Mutations in a nanobody directed at a BspC domain protein

The starting design was a nanobody modelled with its three CDR loops and part of its framework against a BspC domain-containing protein from Hyphomicrobiales. All structures and binding effects described here were computed, not measured.

Target: MKSMRLLMITAIALASVSGPSRAEAPPRKSADYKGNYRTLVKDQHASPQIADCIATGHDLVKKSRAFDRLGFTDSDVKGTKVKRQTGTFSPADRSVVSTIVSVPGQARMRSGSVDWTDITLRCGFRKDSLRAIEIKPKAR

Starting nanobody: QVQLVESGGGLVQAGGSLRLSCAASGFTVSTYNIYWYRQAPGKEREWVAAILAIFGSTEYADSVKGRFTISRDNAKNTVYLQMNSLKPEDTAVYYCYVRLSGKYWGQGTQVTVSA

The two are predicted to dock like this:
């Protein structure tokens, strides 16, 4: 279908999100975590690691300097990539992990245009334990 | 094929109310994030409200918080924007928007708020 005139593909110039991707130890689980985890497993059929990643990401974003909200869809859960290979989590966080879960999604910026931008939520596990997490802005 | 059709715009006096509708086809509104944006003449398009698929939460731009409410009716596959306490600054073309495999915009509906 086409609504042609207005489909300017406005590459929304990324307002400078000056916060670098910083991996952190996972935050303490909020009161919302358990319900969010359960919804992801039951309703979105997410694996335990994917559900843990997304539910923890919701808690992490509360502390982020760059973002204040995450948004995920059913297709984001389906499009999650799981890489099972021992290695360091990222150049900035050399925690050794055996699995990296990468969830596509969107995040609302705290300042500037206060708009939504594409992100990847990355979660590093060692065995079954979440060890590192970050909200990475998606290059175009 | 994905299609978004906005309706419900019009002319209203300051302090009045309007309800916008975004009728969707080609996808299920409850499984995606649906956004309202607006664009006033000579200005950049700005985000107004969102209803998120997972967890079902609603979010608003500060300029409309407390006055606008986004909702959806899954049976009608439609998203709504209830706009109360309208101000002349709310005058704009309002668009609904979804990100699927691509980015899809409706054609827009004009809202004009007279002083």
């Amino acid at each position: 279908m086409k609504s042609m005139r207005l489909l300017m593909i406005t590459a929304i110039a990324l307002a400078s999100v000056s916060g670098p991707s910083r991996a952190e130890a996972p935050p303490r689980k909020s009161a919302d975590y358990k319900g969010n985890y359960r919804t992801l497993v039951k309703d979105q059929h997410a694996s335990p690691q994917i559900a843990d990643c997304i539910a923890t990401g919701h808690d992490l974003v509360k502390k982020s300097r760059a973002f204040d909200r995450l948004g995920f869809t059913d297709s984001d859960v389906k499009g999650t990539k799981v890489k099972r290979q021992t290695g360091t989590f990222s150049p900035a966080d050399r925690s050794v992990v055996s699995t990296i879960v990468s969830v596509p999604g969107q995040a609302r910026m705290r300042s500037g245009s206060v708009d939504w931008t594409d992100i990847t939520l990355r979660c590093g596990f060692r065995k079954d334990s979440l060890r590192a997490i970050e909200i990475k802005p998606k290059a175009r | 094929q994905v299609q978004l059709v906005e309706s419900g715009g019009g002319l209203v006096q300051a302090g009045g109310s309007l309800r916008l509708s975004c009728a969707a086809s080609g996808f299920t509104v409850s499984t995606y994030n649906i956004y309202w944006y607006r664009q006033a003449p000579g200005k950049e398009r700005e985000w107004v409200a969102a209803i998120l698929a997972i967890f079902g939460s609603t979010e608003y731009a500060d300029s409309v918080k407390g006055r606008f409410t986004i909702s959806r009716d899954n049976a009608k596959n439609t998203v709504y924007l209830q706009m109360n306490s309208l101000k002349p600054e709310d005058t704009a073309v309002y668009y609904c928007y979804v990100r699927l495999s691509g980015k899809y915009w409706g054609q827009g509906t004009q809202v004009t708020v007279s002083a």

Numbering is sequential along each chain, without an antibody scheme. The binder's CDR1 lay along the target at T73 and D74, while CDR2 reached helical residues around target L40. Binder Y35, W47, A50, L52 and E59 gathered around target W116, and R99 in CDR3 paired with target D118.

Step 1. Y35F with I54H ranked worse than the start and could not be placed confidently. Binder Y35 had hydrogen-bonded to target Q106, which phenylalanine's side chain cannot do. Binder I54 had rested against target L40 and F72, surroundings that may suit polar histidine less well.

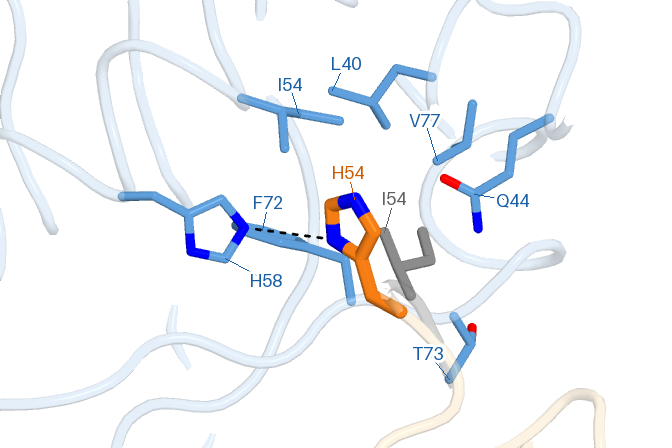
I54H near target L40, Q44 and F72, with the old side chain gray, the new one orange and target residues blue. Here and below, any dashes link polar atoms that lie close in one sampled model; the text counts only contacts that most of the models share.

Step 2. T31Y, Y32L, E59W and R99Y together were strongly disfavored by the calculation, leaving no reliable pose. Binder E59 had formed salt bridges with target R69 and R108, and binder R99 with target D118. Neutral aromatics cannot replace those charges, although the CDR1 mutations may also have contributed.

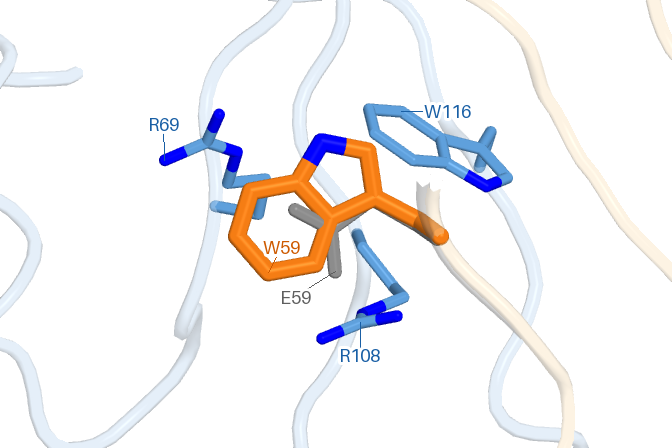
E59W, overlaid on the earlier pose, beside target R69, R108 and W116.

Step 3. L52Y plus I54L gave a much poorer predicted binder, with an uncertain placement. Binder L52 had fitted against target G71 and W116, perhaps leaving little room for tyrosine. Leucine kept position 54 hydrophobic but changed the branching beside target F72.

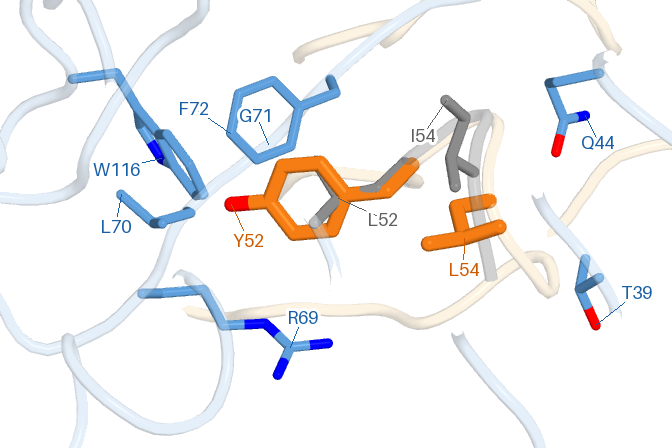
I54L and L52Y, overlaid on the earlier pose, near target G71, F72 and W116.

Step 4. With L52Y and R99S, predicted affinity was far lower and the pose unresolved. The bulky ring again occupied binder position 52, while short, neutral serine could not replace arginine's salt bridge to target D118. Either could account for the loss.

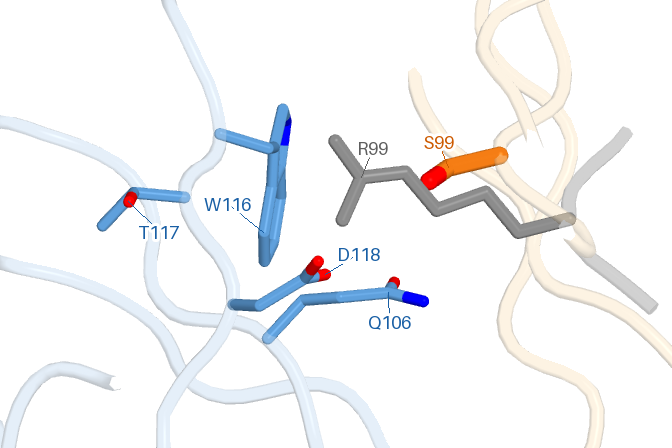
R99S beside target Q106 and D118.

Step 5. N33W and F55K ranked far worse, with no dependable complex. Binder N33 had touched target T73, where tryptophan would need much more space. Binder F55 had covered target N36, T39 and L40, an uncharged helical patch offering lysine no obvious partner.

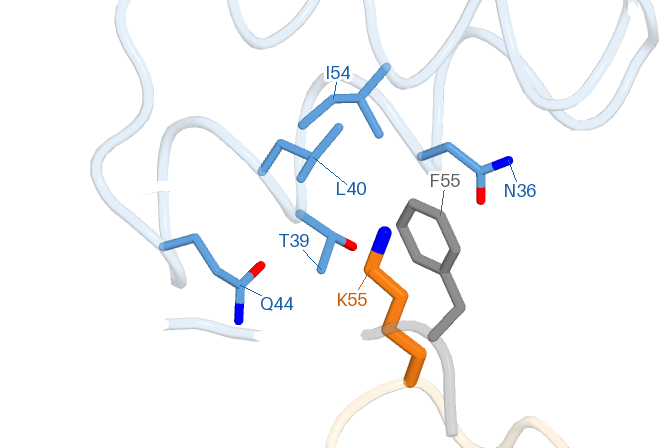
F55K, overlaid on the earlier pose, near target N36, T39 and L40.

Step 6. V29F, L52F, A53R and T58S produced a far poorer predicted binder that did not dock convincingly. Binder V29 and T58 had made no lasting target contact. Enlarging L52 beside target G71, or A53 where it grazed target F72 and T73, may have crowded CDR2.

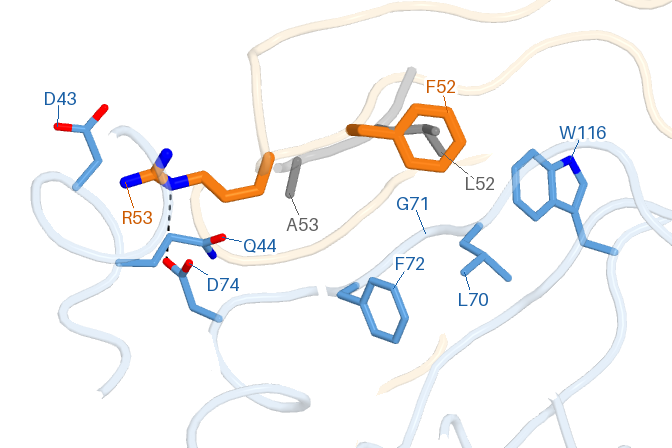
L52F and A53R near target G71, F72 and W116.

Step 7. For F55T with R99A, predicted affinity was much lower and the binding mode uncertain. Threonine offered less nonpolar surface to target L40, and alanine removed the charge facing target D118, so separate parts of the interface may have suffered.

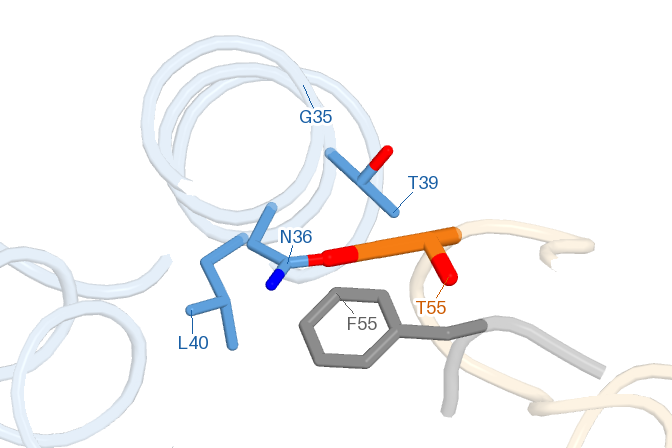
F55T beside target N36, T39 and L40.

Step 8. The calculation heavily disfavored Y32L with Y35R and settled on no clear pose. Binder Y32 had leaned on target T73. Binder Y35 had both contacted target W116 and hydrogen-bonded to Q106, a dual role that flexible, charged arginine might fill poorly.

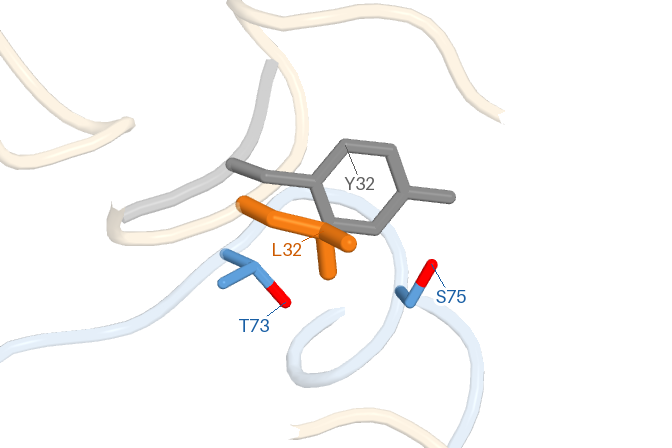
Y32L near target T73 and S75.

Step 9. Y32R and E59P ranked far below the start, without a trustworthy placement. Arginine replaced the binder ring beside target T73. Proline removed the negative charge facing target R69 and R108 and may also have distorted the binder's backbone.

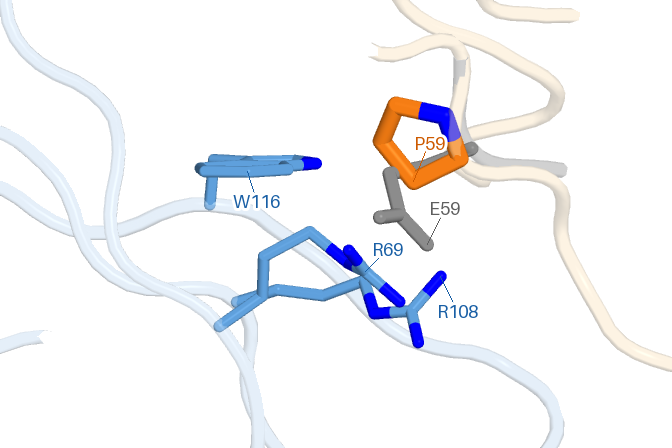
E59P beside target R69, R108 and W116.

Step 10. T31R with Y32D gave a better predicted binder and became the running best. Binder R31 kept the backbone hydrogen bond to target D74 but approached the like-charged target K78. Binder D32 only brushed target T73 and S75, where tyrosine had packed against T73. These contacts did not explain the gain.

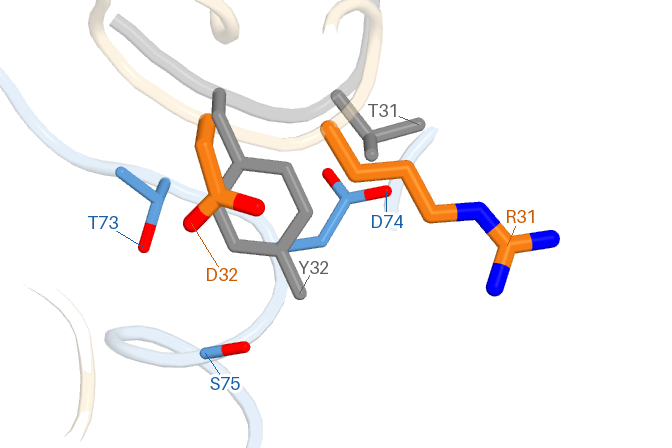
T31R and Y32D near target T73, D74 and S75.

Step 11. Y35S and F55W ranked far worse than the running best and had no reliable pose. Serine was probably too short to reach target Q106 and W116 as tyrosine had. Tryptophan may have overfilled the site where binder F55 met target N36, T39, L40 and H58.

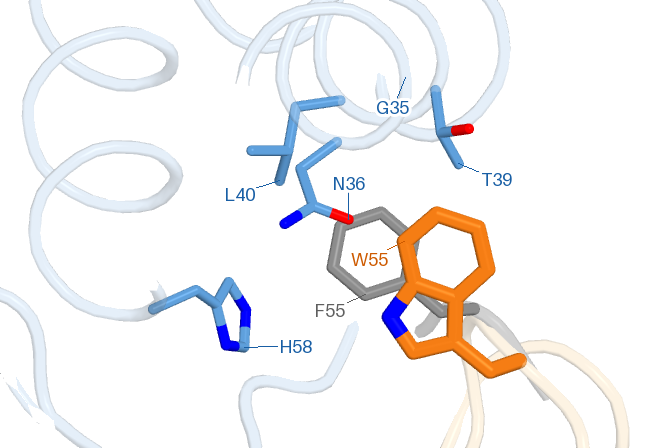
F55W near target N36, T39, L40 and H58.

Step 12. R31T and F55L were favored by the calculation, and both were carried forward. Restoring binder T31 removed the positive charge near target K78 and kept the bond to D74. Binder L55 covered the same helical patch as phenylalanine, and the backbones of L55 and A53 gained hydrogen bonds to target Q44. Binder I54 traded contact with target L40 for V77, and L52 touched target G71. Leucine may have let CDR2 seat more closely, but the mutations were not tested separately.

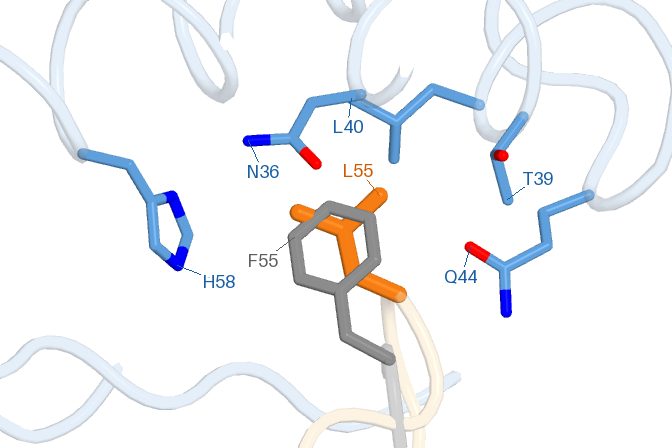
F55L among target N36, T39, L40, Q44 and H58.

Step 13. L52N plus L55A made a much poorer predicted binder than the new running best, with no clear docking position. Asparagine put a polar group against target W116, and alanine gave up most of the side chain covering target L40 and H58. Lost hydrophobic packing was a plausible cause.

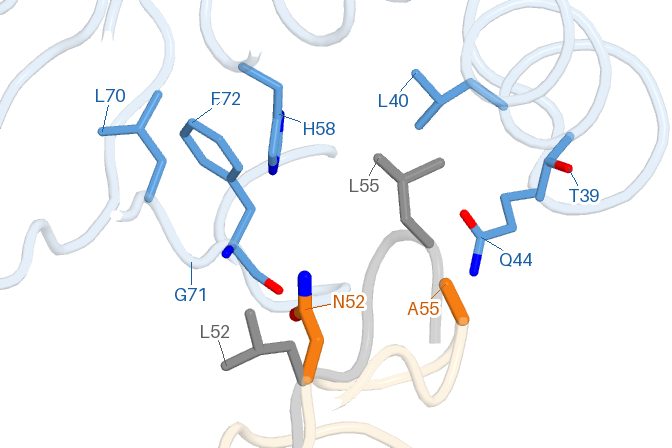
L55A and L52N, overlaid on the earlier pose, near target L40, H58 and G71.

Step 14. After T31I and L52V, predicted affinity was far lower and the pose doubtful. Isoleucine put extra hydrocarbon beside target D74, though it could in principle keep the backbone bond. Shorter, beta-branched valine may have failed to span target G71 and W116.

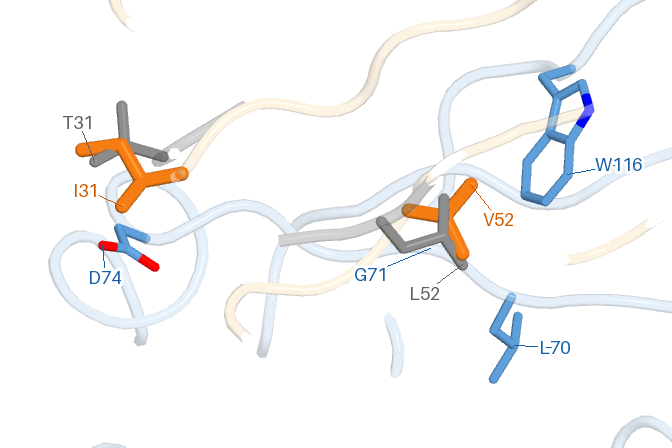
T31I and L52V, overlaid on the earlier pose, near target G71, D74 and W116.

Step 15. D32Y, S57G, L100M and K103R ranked better, giving a new running best with all four retained. Binder Y32 packed against target T73 again. Binder K103 had sat near the like-charged target R140, whereas R103 formed a salt bridge with target D118. Binder G57 and M100 made no lasting contact, but neighboring G56 gained a backbone hydrogen bond to target R69, perhaps helped by glycine's flexibility. Binder L52 lost contact with target G71. No single mutation could be credited.

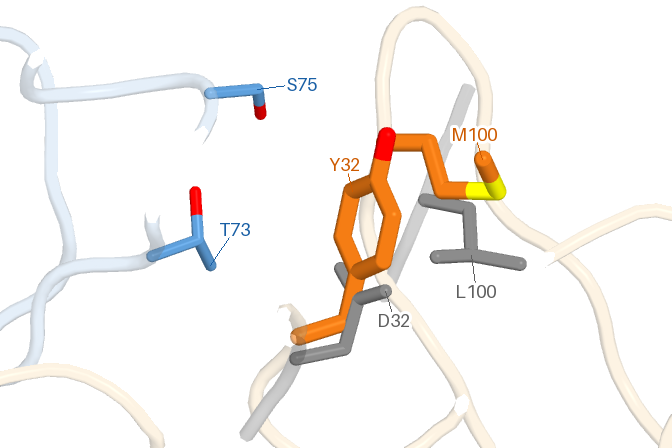
D32Y and L100M, with target T73 and S75.

Step 16. L55F, T58K, M100L and G102R were strongly disfavored by the calculation. Binder F55 covered the same helical patch, but the backbone bonds from positions 55 and 53 to target Q44 disappeared. Binder T31 also lost its bond to target D74, and A50 its contact with target W116. The other mutated positions stayed out of steady contact. This reversed the Q44 gains of step 12, suggesting that leucine seated the loop better.

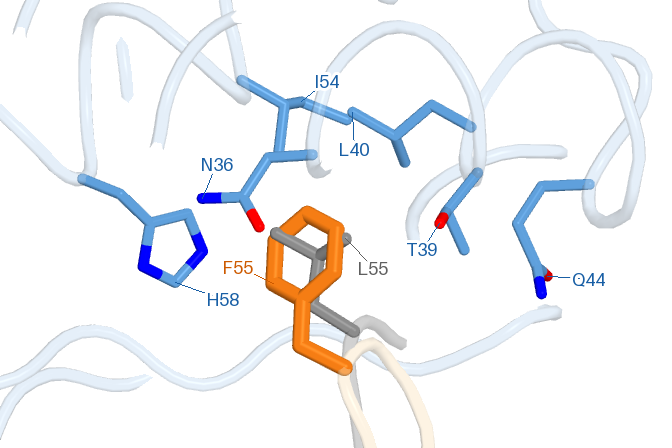
L55F near target N36, T39, L40, Q44 and H58.

Step 17. Y32L with I54Y ranked far worse than the running best. Binder L32 still touched target T73. Binder Y54 kept isoleucine's contacts, reached target L40 and hydrogen-bonded to target D74 and the Q44 backbone, while binder L52 gained contact with target R69. The richer contacts did not explain the decline.

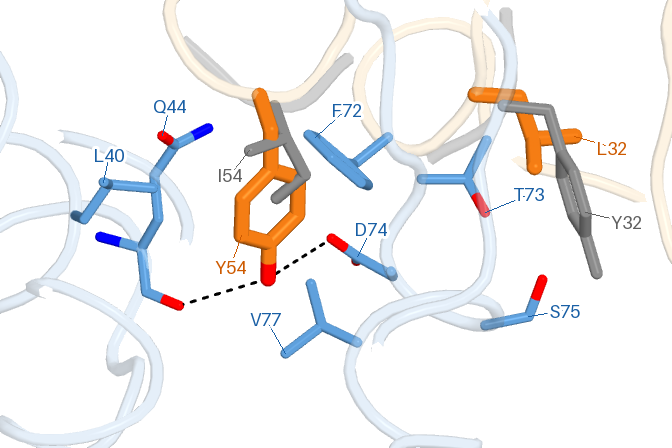
I54Y and Y32L near target L40, Q44, F72, T73 and D74.

The overall best came from step 15. It ranked far better than the start and had a confidently predicted interface. With positions 31 and 32 restored, its net mutations were F55L, S57G, L100M and K103R.

Final nanobody: QVQLVESGGGLVQAGGSLRLSCAASGFTVSTYNIYWYRQAPGKEREWVAAILAILGGTEYADSVKGRFTISRDNAKNTVYLQMNSLKPEDTAVYYCYVRMSGRYWGQGTQVTVSA

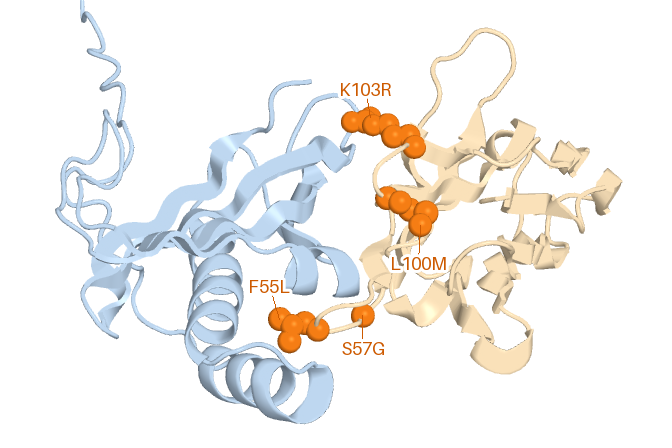
The final complex, with the target pale blue, the binder pale orange and side chains differing from the start as orange spheres.

For this target, the predictions favored medium-sized aliphatic side chains in the binder's CDR2: L52 against target W116, I54 beside target F72 and V77, and L55 on target L40 and H58. Backbone hydrogen bonds to target Q44, R69, F72 and D74 accompanied that packing. Binder Y35 and Y37 supplied rings and hydrogen bonds at target Q106 and D115 respectively, with W47 against target W116. Charges were complementary, with binder E59 facing target R69 and R108, and binder R99 and R103 facing target D118.

Binder positions 31 and 32 tolerated some change. By contrast, every variant that replaced Y35, L52, I54, E59 or R99 ranked worse, as did those with a small, charged or very bulky residue at 55. Because mutations always came in groups, these preferences remain inferences. The predictions favor preserving this close fit and charge pairing, and avoiding extra bulk in CDR2 even when it adds contacts.